# Designing a minibinder for a DnaA N-terminal domain-containing protein

Target, a DnaA N-terminal domain-containing protein from candidate-phyla bacteria: MNSEELWQAVLAQLQLSLSPASFTTWFKNTKISSLEKNTAIISVPNSFVKEWLEQKYTKTILKILHSLNEDIKEIRYEIKSVKKEEKSRETLLF

Starting binder, 89 residues: SLRRKRAARRLADQGIELIKPEYEEAKRTGDVSKLREQIIHIIRHVAREVGPKRVELAEEVIAMLPNMNAEQLFEALKDTLEFFVEKVQ

Computed backbone of the complex, before any changes:
């Protein structure tokens, strides 16, 4: 699975356990920006979303990622400007 | 401090209760402009009670609000205030 496919699988699973409003609010404009040997780097739109996800969801996200790719042992977060691709927004809604 | 955390929690709870009628109205009409303004005021008020770190984070949340519907706005308010109050030092 490439990083985009992995992230979509994570989002699909998280969506089952969150209200639709909370899911859209916090996971909009998130993605895996790189997969290193044992680390997934997750890009987020601002420092509030970074702190929110880091505090509340790191264990859950790591559990899902590890189930899909056993090499992933760690998550790190980075803040990135929102990309100006409308198609990415449509993908996140699913 | 515990005093500041308790004060912030009371403000957060009061704000959530006060906007419920406007939330129900926004759900019914689809016009969220007044609800969003009230949510912005609540977020800023609670953040100021907690401290300057939360004031900075509040503005990042507020920048996300223009694209939300009534349900998203209400959930964003609750999630944001809980996060602010739980991290009071």
């Amino acid at each position: 699975m490439n990083s985009e496919e992995l992230w979509q699988a994570v989002l699909a699973q998280l969506q089952l356990s969150l209200s639709p409003a909370s899911f859209t609010t916090w996971f909009k404009n998130t993605k895996i920006s790189s997969l290193e040997k044992n680390t997934a780097i997750i890009s987020v739109p601002n420092s509030f979303v970074k702190e929110w996800l880091e505090q509340k969801y790191t264990k859950t996200i790591l559990k899902i990622l590890h189930s899909l790719n056993e090499d992933i042992k760690e998550i790190r977060y980075e803040i990135k400007s929102v990309k100006k691709e409308e198609k990415s927004r449509e993908t996140l809604l699913f | 401090s515990l005093r500041r955390k308790r004060a912030a929690r009371r403000l957060a709870d009061q704000g959530i209760e006060l906007i419920k009628p406007e939330y129900e109205e926004a759900k019914r009409t689809g016009d969220v402009s007044k609800l969003r303004e009230q949510i912005i005021h609540i977020i800023r008020h609670v953040a100021r009670e907690v401290g300057p770190k939360r004031v900075e984070l509040a503005e990042e949340v507020i920048a996300m609000l223009p694209n939300m519907n009534a349900e998203q706005l209400f959930e964003a308010l609750k999630d944001t205030l809980e996060f602010f109050v739980e991290k009071v030092q």

The site on the target has two parts: a stretch from Ser19 to Trp26, and one from Asn46 to Lys56 that includes the aromatic Phe48 and Trp52. Both are mostly helical, and the binder meets them mainly with its third and fourth helices.

Nothing here has been tested at the bench; all structures and effects on binding are model predictions. Each design adds one or more swaps to the incumbent, the best binder so far, and is compared with it.

## Design 1: E75Q

The binder's Glu75, on helix 4, rests against target Ala21. Is E75Q a good idea or a bad idea for binding?

Prediction: Good idea; modelled affinity rises, and this design becomes the incumbent.

Gln75 keeps the Ala21 contact and adds a hydrogen bond to target Ser22, while binder Lys53 loses its salt bridge to target Glu51. A neutral amide may suit this uncharged patch because it costs less to pull out of water than a carboxylate.

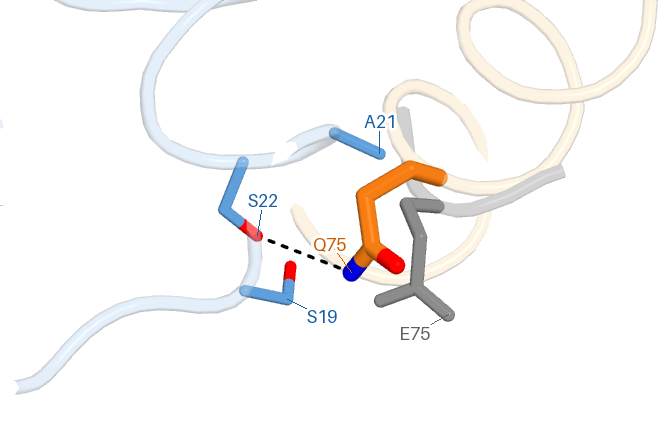
E75Q near target Ser19, Ala21 and Ser22, with the old side chain gray, the new one orange and target residues blue. These views use one predicted model apiece and draw its polar contacts as dashes; a bond that most other predictions lack is treated as absent in the text.

## Design 2: D79Q

Binder Asp79, on helix 4, hydrogen-bonds to target Ser22 and Trp26 and lies against Trp26 and Trp52. Does D79Q make the association less stable?

Prediction: Yes, the computed association becomes far less stable. The incumbent stays.

The model can no longer place the binder reliably. Glutamine is both longer and uncharged, and either difference could upset the hydrogen bonds that aspartate makes.

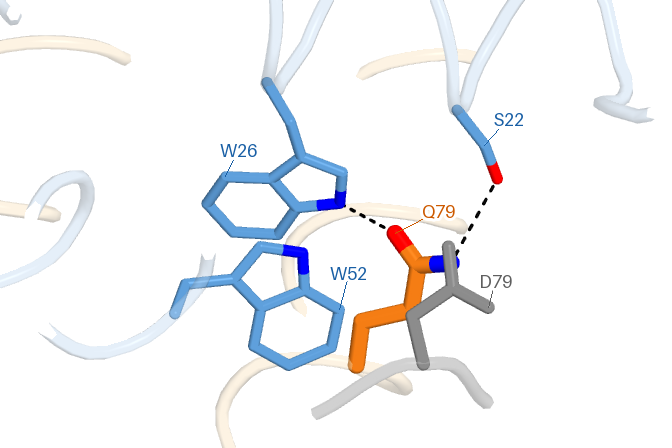
D79Q with target Ser22, Trp26 and Trp52.

## Design 3: L57N

On helix 3, binder Leu57 touches target Ser47, Phe48 and Glu51. True or false: L57N would favor binding.

Prediction: True. Predicted binding improves, and the new incumbent carries E75Q and L57N.

Asn57 touches only Phe48, and binder Met64 and Ala76 lose contact with target Trp26. However, binder Lys53 and Arg54 gain salt bridges to target Glu51, and binder Glu60 gains a hydrogen bond to the backbone of target Ser47. The benefit may come from this rearrangement more than from asparagine itself.

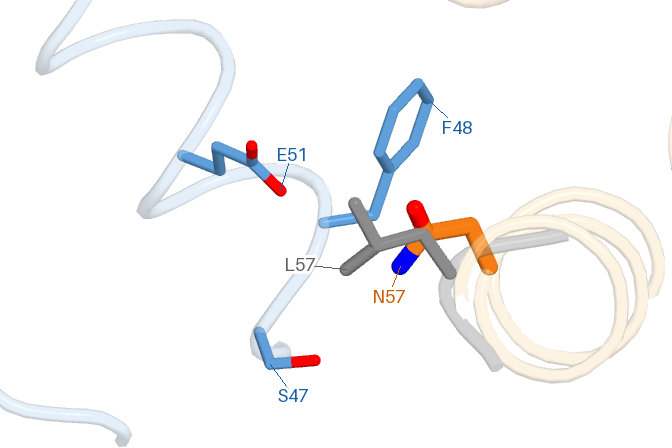
L57N with target Ser47, Phe48 and Glu51.

## Design 4: K53R and E60D

Both positions lie on binder helix 3. Lys53 pairs with target Glu51, while Glu60 touches target Asn46 and hydrogen-bonds to Ser47 and the backbone of Ser47 and Phe48. Are K53R and E60D a good idea or a bad idea?

Prediction: Neither, really. Expected binding holds steady, and the incumbent stays.

Arg53 keeps the salt bridge and adds a hydrogen bond to Ser47. The shorter Asp60 lets go of Ser47 but holds the Phe48 backbone. Both swaps preserve charge, which may be why so little changes.

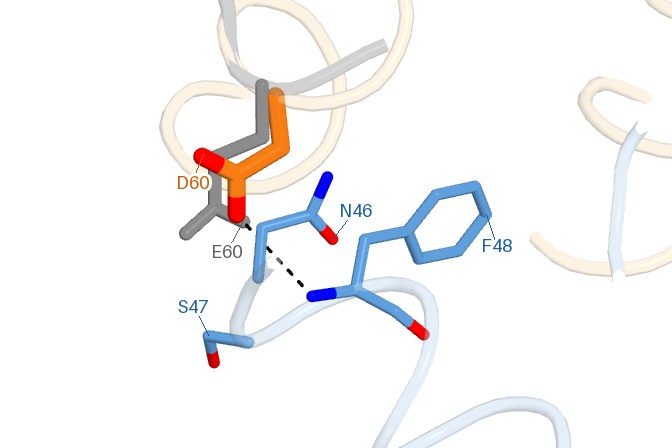
E60D with target Asn46, Ser47 and Phe48.

## Design 5: Q75M and F83M

Binder Gln75 sits against target Ala21 and Ser22. Binder Phe83, also on helix 4, nestles among target Phe48, Glu51, Trp52, Gln55 and Lys56. Do Q75M and F83M make the association less stable?

Prediction: Yes, the modelled complex is much less stable, and both swaps are dropped.

Met75 keeps the same neighbors, and Met83 loses only Lys56, so the contacts hardly explain so large a drop. A flexible chain may replace a flat ring poorly between two aromatics, but neither swap is tested alone.

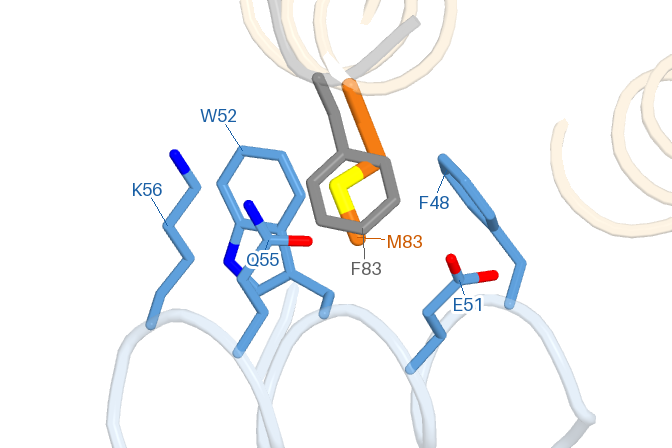
F83M with target Phe48, Glu51, Trp52, Gln55 and Lys56.

## Design 6: D79N

Binder Asp79 hydrogen-bonds to target Ser22 and Trp26, beside Trp52. True or false: D79N would favor binding.

Prediction: False; it is expected to disfavor binding strongly. The incumbent stays.

No dependable binding arrangement emerges. Asparagine is nearly the size of aspartate, so length alone cannot explain the losses at this position. The charged carboxylate, with two oxygens that accept hydrogen bonds, is probably what matters.

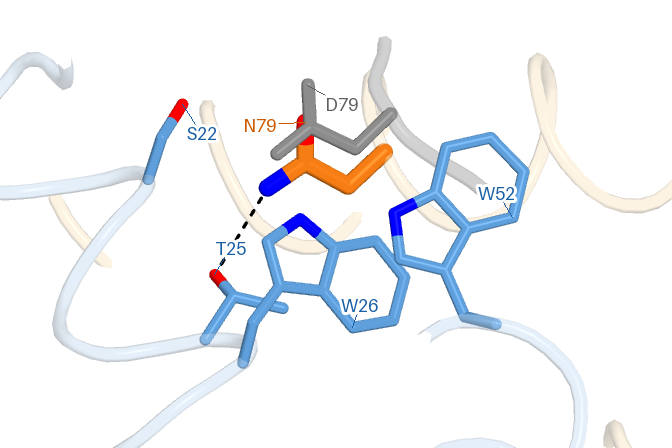
D79N with target Ser22, Thr25, Trp26 and Trp52.

## Design 7: E60D

Binder Glu60 lies along target Asn46, Ser47 and Phe48, hydrogen-bonding to the last two. Is E60D on its own a good idea or a bad idea?

Prediction: Neither; computed affinity is about the same, and the swap is not kept.

Asp60 loses Ser47 but retains Asn46 and the bond to the Phe48 backbone. Backbone NH groups at the start of a helix often welcome a carboxylate, and either acid seems able to supply one here.

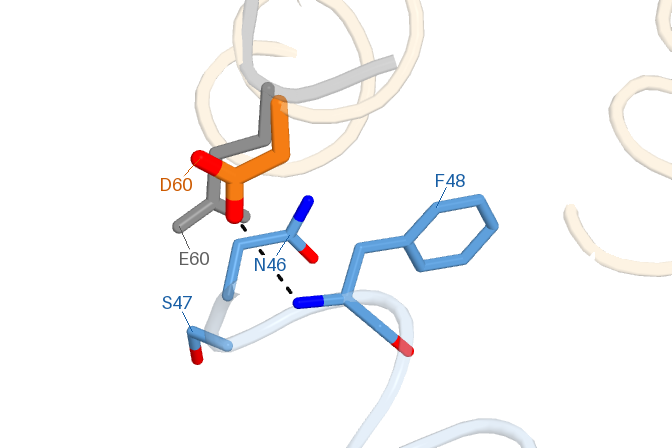
E60D beside target Asn46, Ser47 and Phe48.

## Design 8: E60S, D79G and F84L

Binder Glu60 bonds to target Ser47 and Phe48, and binder Asp79 to target Ser22 and Trp26. Binder Phe84, on helix 4, leans on Phe48. Do E60S, D79G and F84L make the association less stable?

Prediction: Yes, predicted stability falls sharply, and the incumbent stays.

The binder's position becomes uncertain. Losing Asp79 could be enough, given the single swaps there, and glycine also tends to weaken helices. The effects of Ser60 and Leu84 cannot be separated out.

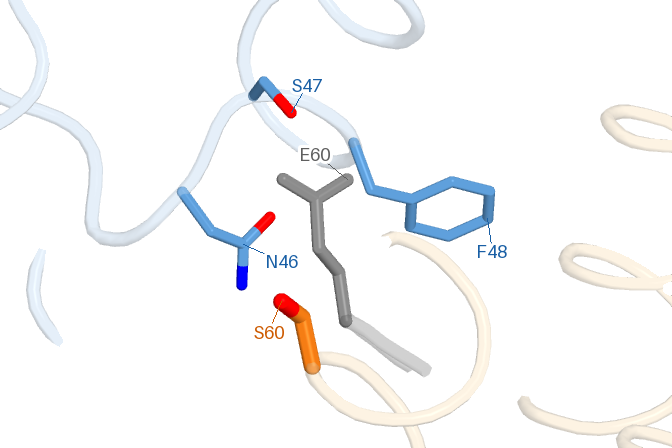
E60S with target Asn46, Ser47 and Phe48.

## Design 9: E86Q

Near the end of helix 4, binder Glu86 forms a salt bridge with target Lys56. True or false: E86Q would favor binding.

Prediction: False; modelled binding is far weaker. Glu86 stays.

Gln86 still hydrogen-bonds to Lys56, but the charge pairing is gone. Binder Lys87 gains a salt bridge to target Glu51 and leaves Gln55, evidently without making up the loss. The result suggests that Lys56 needs an acidic partner on the binder.

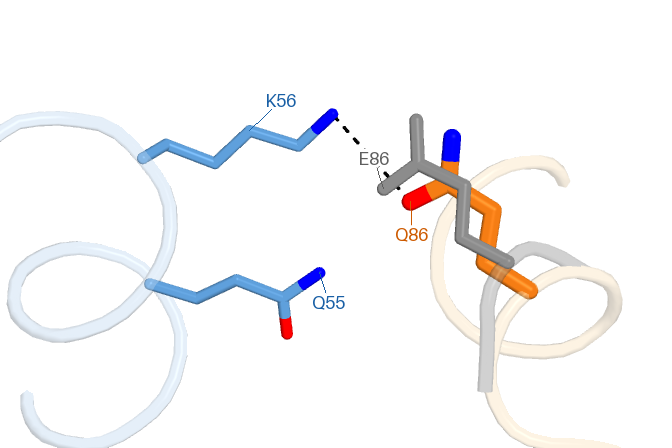
E86Q with target Gln55 and Lys56.

## Design 10: E60K, V61A and F83L

Binder Glu60 bonds to the target backbone at Ser47 and Phe48, and its neighbor Val61 touches Phe48. Binder Phe83 contacts Phe48, Trp52 and nearby residues. Are E60K, V61A and F83L a good idea or a bad idea?

Prediction: Bad idea; expected binding drops steeply, and none is kept.

The model finds no convincing fit. Lysine cannot accept hydrogen bonds as the acid does, and the other two swaps shrink the nonpolar surface around Phe48. Any or all could be responsible.

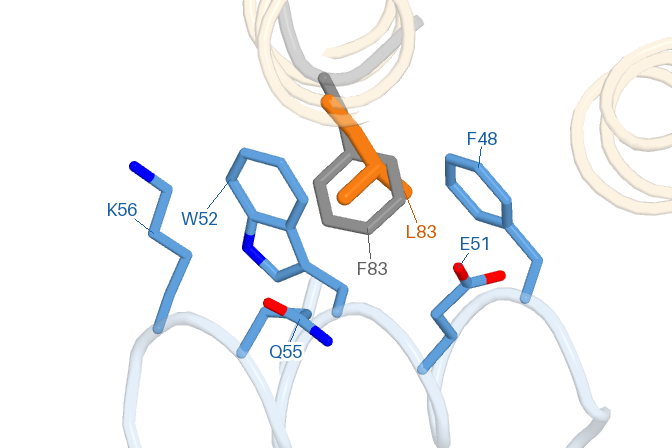
F83L with target Phe48, Glu51, Trp52, Gln55 and Lys56.

## Design 11: E60L, A76R and E86Q

Binder Glu60 bonds to target Ser47 and Phe48, binder Ala76 on helix 4 grazes target Thr25, and binder Glu86 pairs with target Lys56. Do E60L, A76R and E86Q make the association less stable?

Prediction: Yes, the computed association is far less stable. The incumbent stays.

Again the binder cannot be placed with confidence. E86Q is already costly alone. Leucine's lack of hydrogen-bonding groups and arginine's bulk may add to the damage.

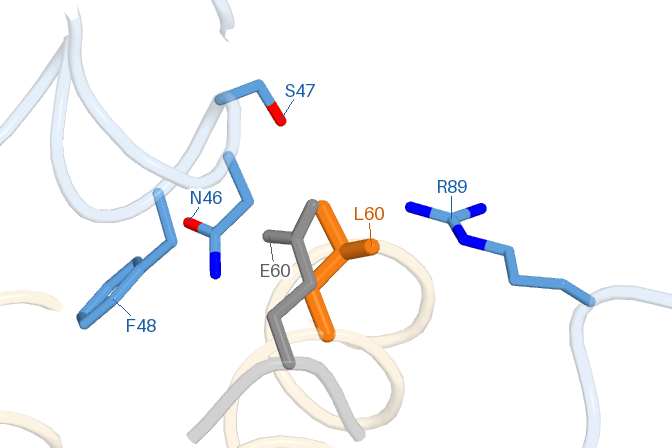
E60L with target Asn46, Ser47, Phe48 and Arg89.

## Design 12: F84E

Binder Phe84 has one partner on the target, Phe48. True or false: F84E would favor binding.

Prediction: False; it is predicted to disfavor binding greatly, and Phe84 stays.

No well-defined complex results. The swap probably puts a charge into the nonpolar cluster around Phe48, and it may also disturb the binder's own core.

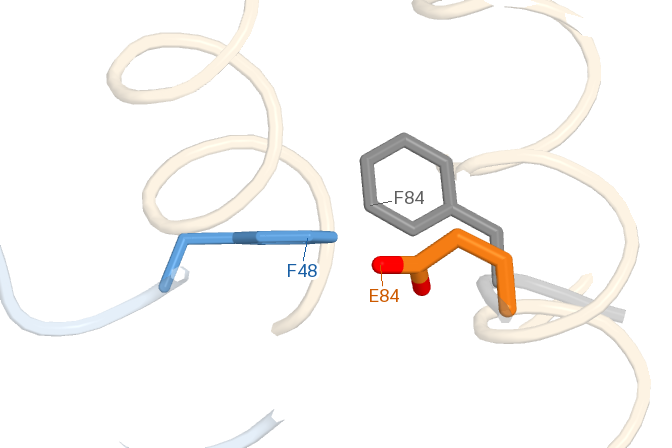
F84E with target Phe48.

## Design 13: E60D, A76S and E86T

Binder Glu60 lies along target Asn46 to Phe48, binder Ala76 just reaches target Thr25, and binder Glu86 pairs with target Lys56. Are E60D, A76S and E86T a good idea or a bad idea?

Prediction: Bad idea; modelled affinity falls a long way. The incumbent stays.

Asp60 holds the Phe48 backbone and Ser76 gains a hydrogen bond to Thr25, but Thr86 only brushes target Gln55. Since E60D alone is neutral, the lost Lys56 salt bridge is the leading suspect, though Ser76 may contribute.

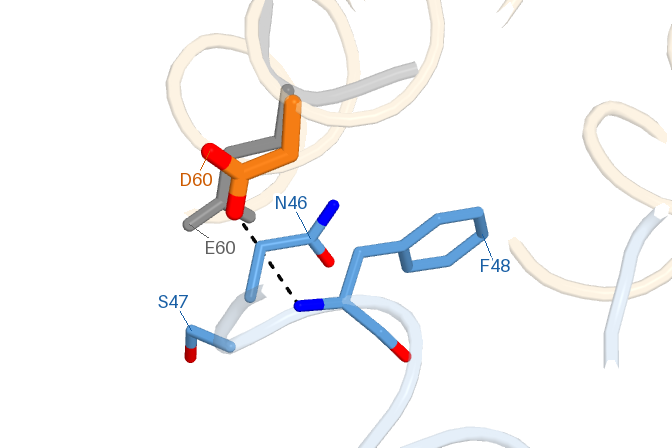
E60D near target Asn46, Ser47 and Phe48.

## Design 14: N57L, E60D and E71D

Binder Asn57 touches target Phe48, binder Glu60 bonds to target Ser47 and Phe48, and binder Glu71 on helix 4 skims target Ala21. Do N57L, E60D and E71D make the association less stable?

Prediction: No, the predicted association becomes more stable. All three join E75Q in the new incumbent.

The restored Leu57 touches Ser47 and Phe48, Asp60 bonds to the backbone of both, and Asp71 stays peripheral. Binder Met64 and Ala76 regain target Trp26, and binder Glu82 forms a salt bridge with target Lys56. The losses include the links from binder Arg54 to target Glu51 and from binder Asp79 to target Ser22. No single swap earns the credit, and the preference at position 57 seems to depend on its neighbors.

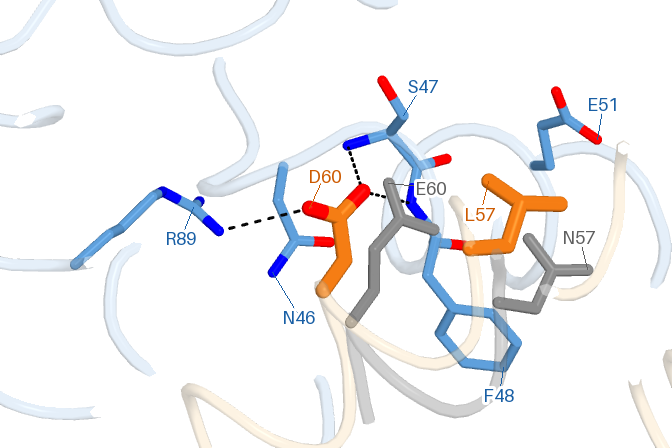
E60D and N57L with target Asn46, Ser47, Phe48, Glu51 and Arg89.

## Design 15: A76E and T80V

On binder helix 4, Ala76 now rests on target Trp26, and Thr80 on target Phe48. True or false: A76E and T80V would favor binding.

Prediction: False; computed binding is much weaker, and neither is kept.

The binder adopts a different orientation, in which neither new residue keeps a consistent contact with the target. Glutamate may be too large and charged to sit against Trp26, although losing the threonine hydroxyl could also matter.

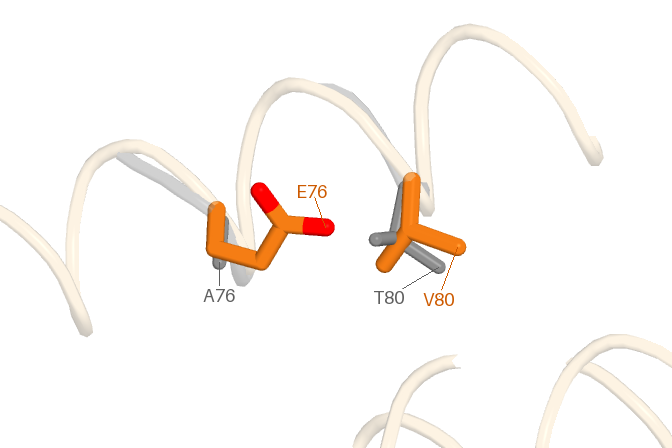
A76E and T80V, with the old binder laid onto the new pose and no target residue close enough to draw.

## Design 16: Q72S and E86S

On helix 4, binder Gln72 hydrogen-bonds to target Thr24, and binder Glu86 now hydrogen-bonds to target Gln55. Are Q72S and E86S a good idea or a bad idea?

Prediction: Good idea; expected affinity rises, and this design becomes the incumbent.

Ser72 only lightly touches target Ala21, Thr24 and Thr25. Ser86 keeps the bond to Gln55, and binder Lys87 adds another. Glu86 is probably dispensable now because binder Glu82 has taken over the pairing with target Lys56. The contacts do not settle which swap brings the gain.

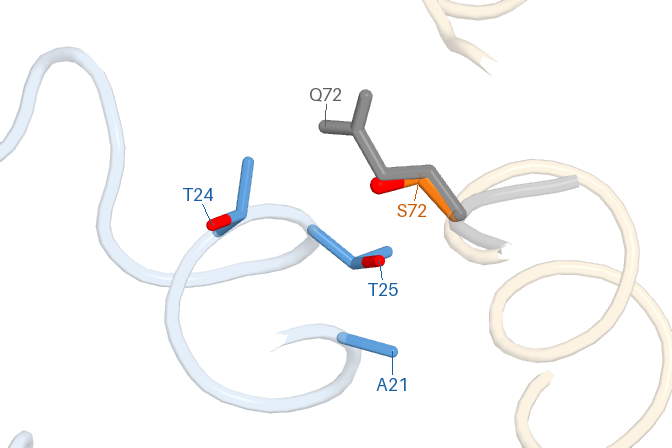
Q72S with target Ala21, Thr24 and Thr25.

## The final design

Design 16 is the best overall: SLRRKRAARRLADQGIELIKPEYEEAKRTGDVSKLREQIIHIIRHVAREVGPKRVELAEDVIAMLPNMNADSLFQALKDTLEFFVSKVQ

It differs from the start by E60D, E71D, Q72S, E75Q and E86S, with position 57 back to leucine. Its predicted binding is far better than the starting binder's, and its interface is modelled with confidence.

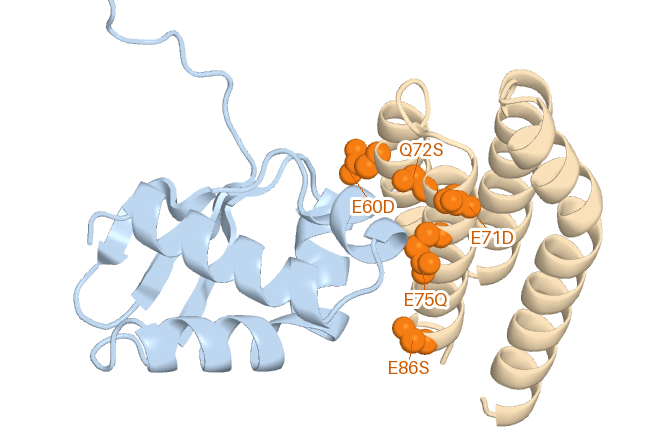
The final complex, with the target pale blue, the binder pale orange and side chains that differ from the start as orange spheres.

## What this target wants from a binder

The predictions favor a largely nonpolar center around target Phe48, Trp52 and Trp26. Binder Leu57, Val61, Thr80 and Phe83 surround Phe48, with Phe83 also meeting Trp52, while Met64 and the small Ala76 cover Trp26. Position 84 should stay nonpolar. Support for Phe83, Val61, Ala76 and Thr80 is less direct, since they are only changed alongside other swaps.

Around that center, the predictions favor acids in three places on the binder: aspartate at 79 for target Trp26, aspartate or glutamate at 60 for the backbone of target Ser47 and Phe48, and glutamate at 82 or 86 for target Lys56. Neutral polar side chains suit the rim, with Gln75 beside target Ala21 and Ser22, and Ser86 beside target Gln55 once Lys56 has another partner.

The predictions argue against replacing Asp79, even with an amide, putting an acid at 84, or leaving Lys56 unpaired. More tentatively, they discourage large charged residues at 76 and giving up the aromatic ring at 83.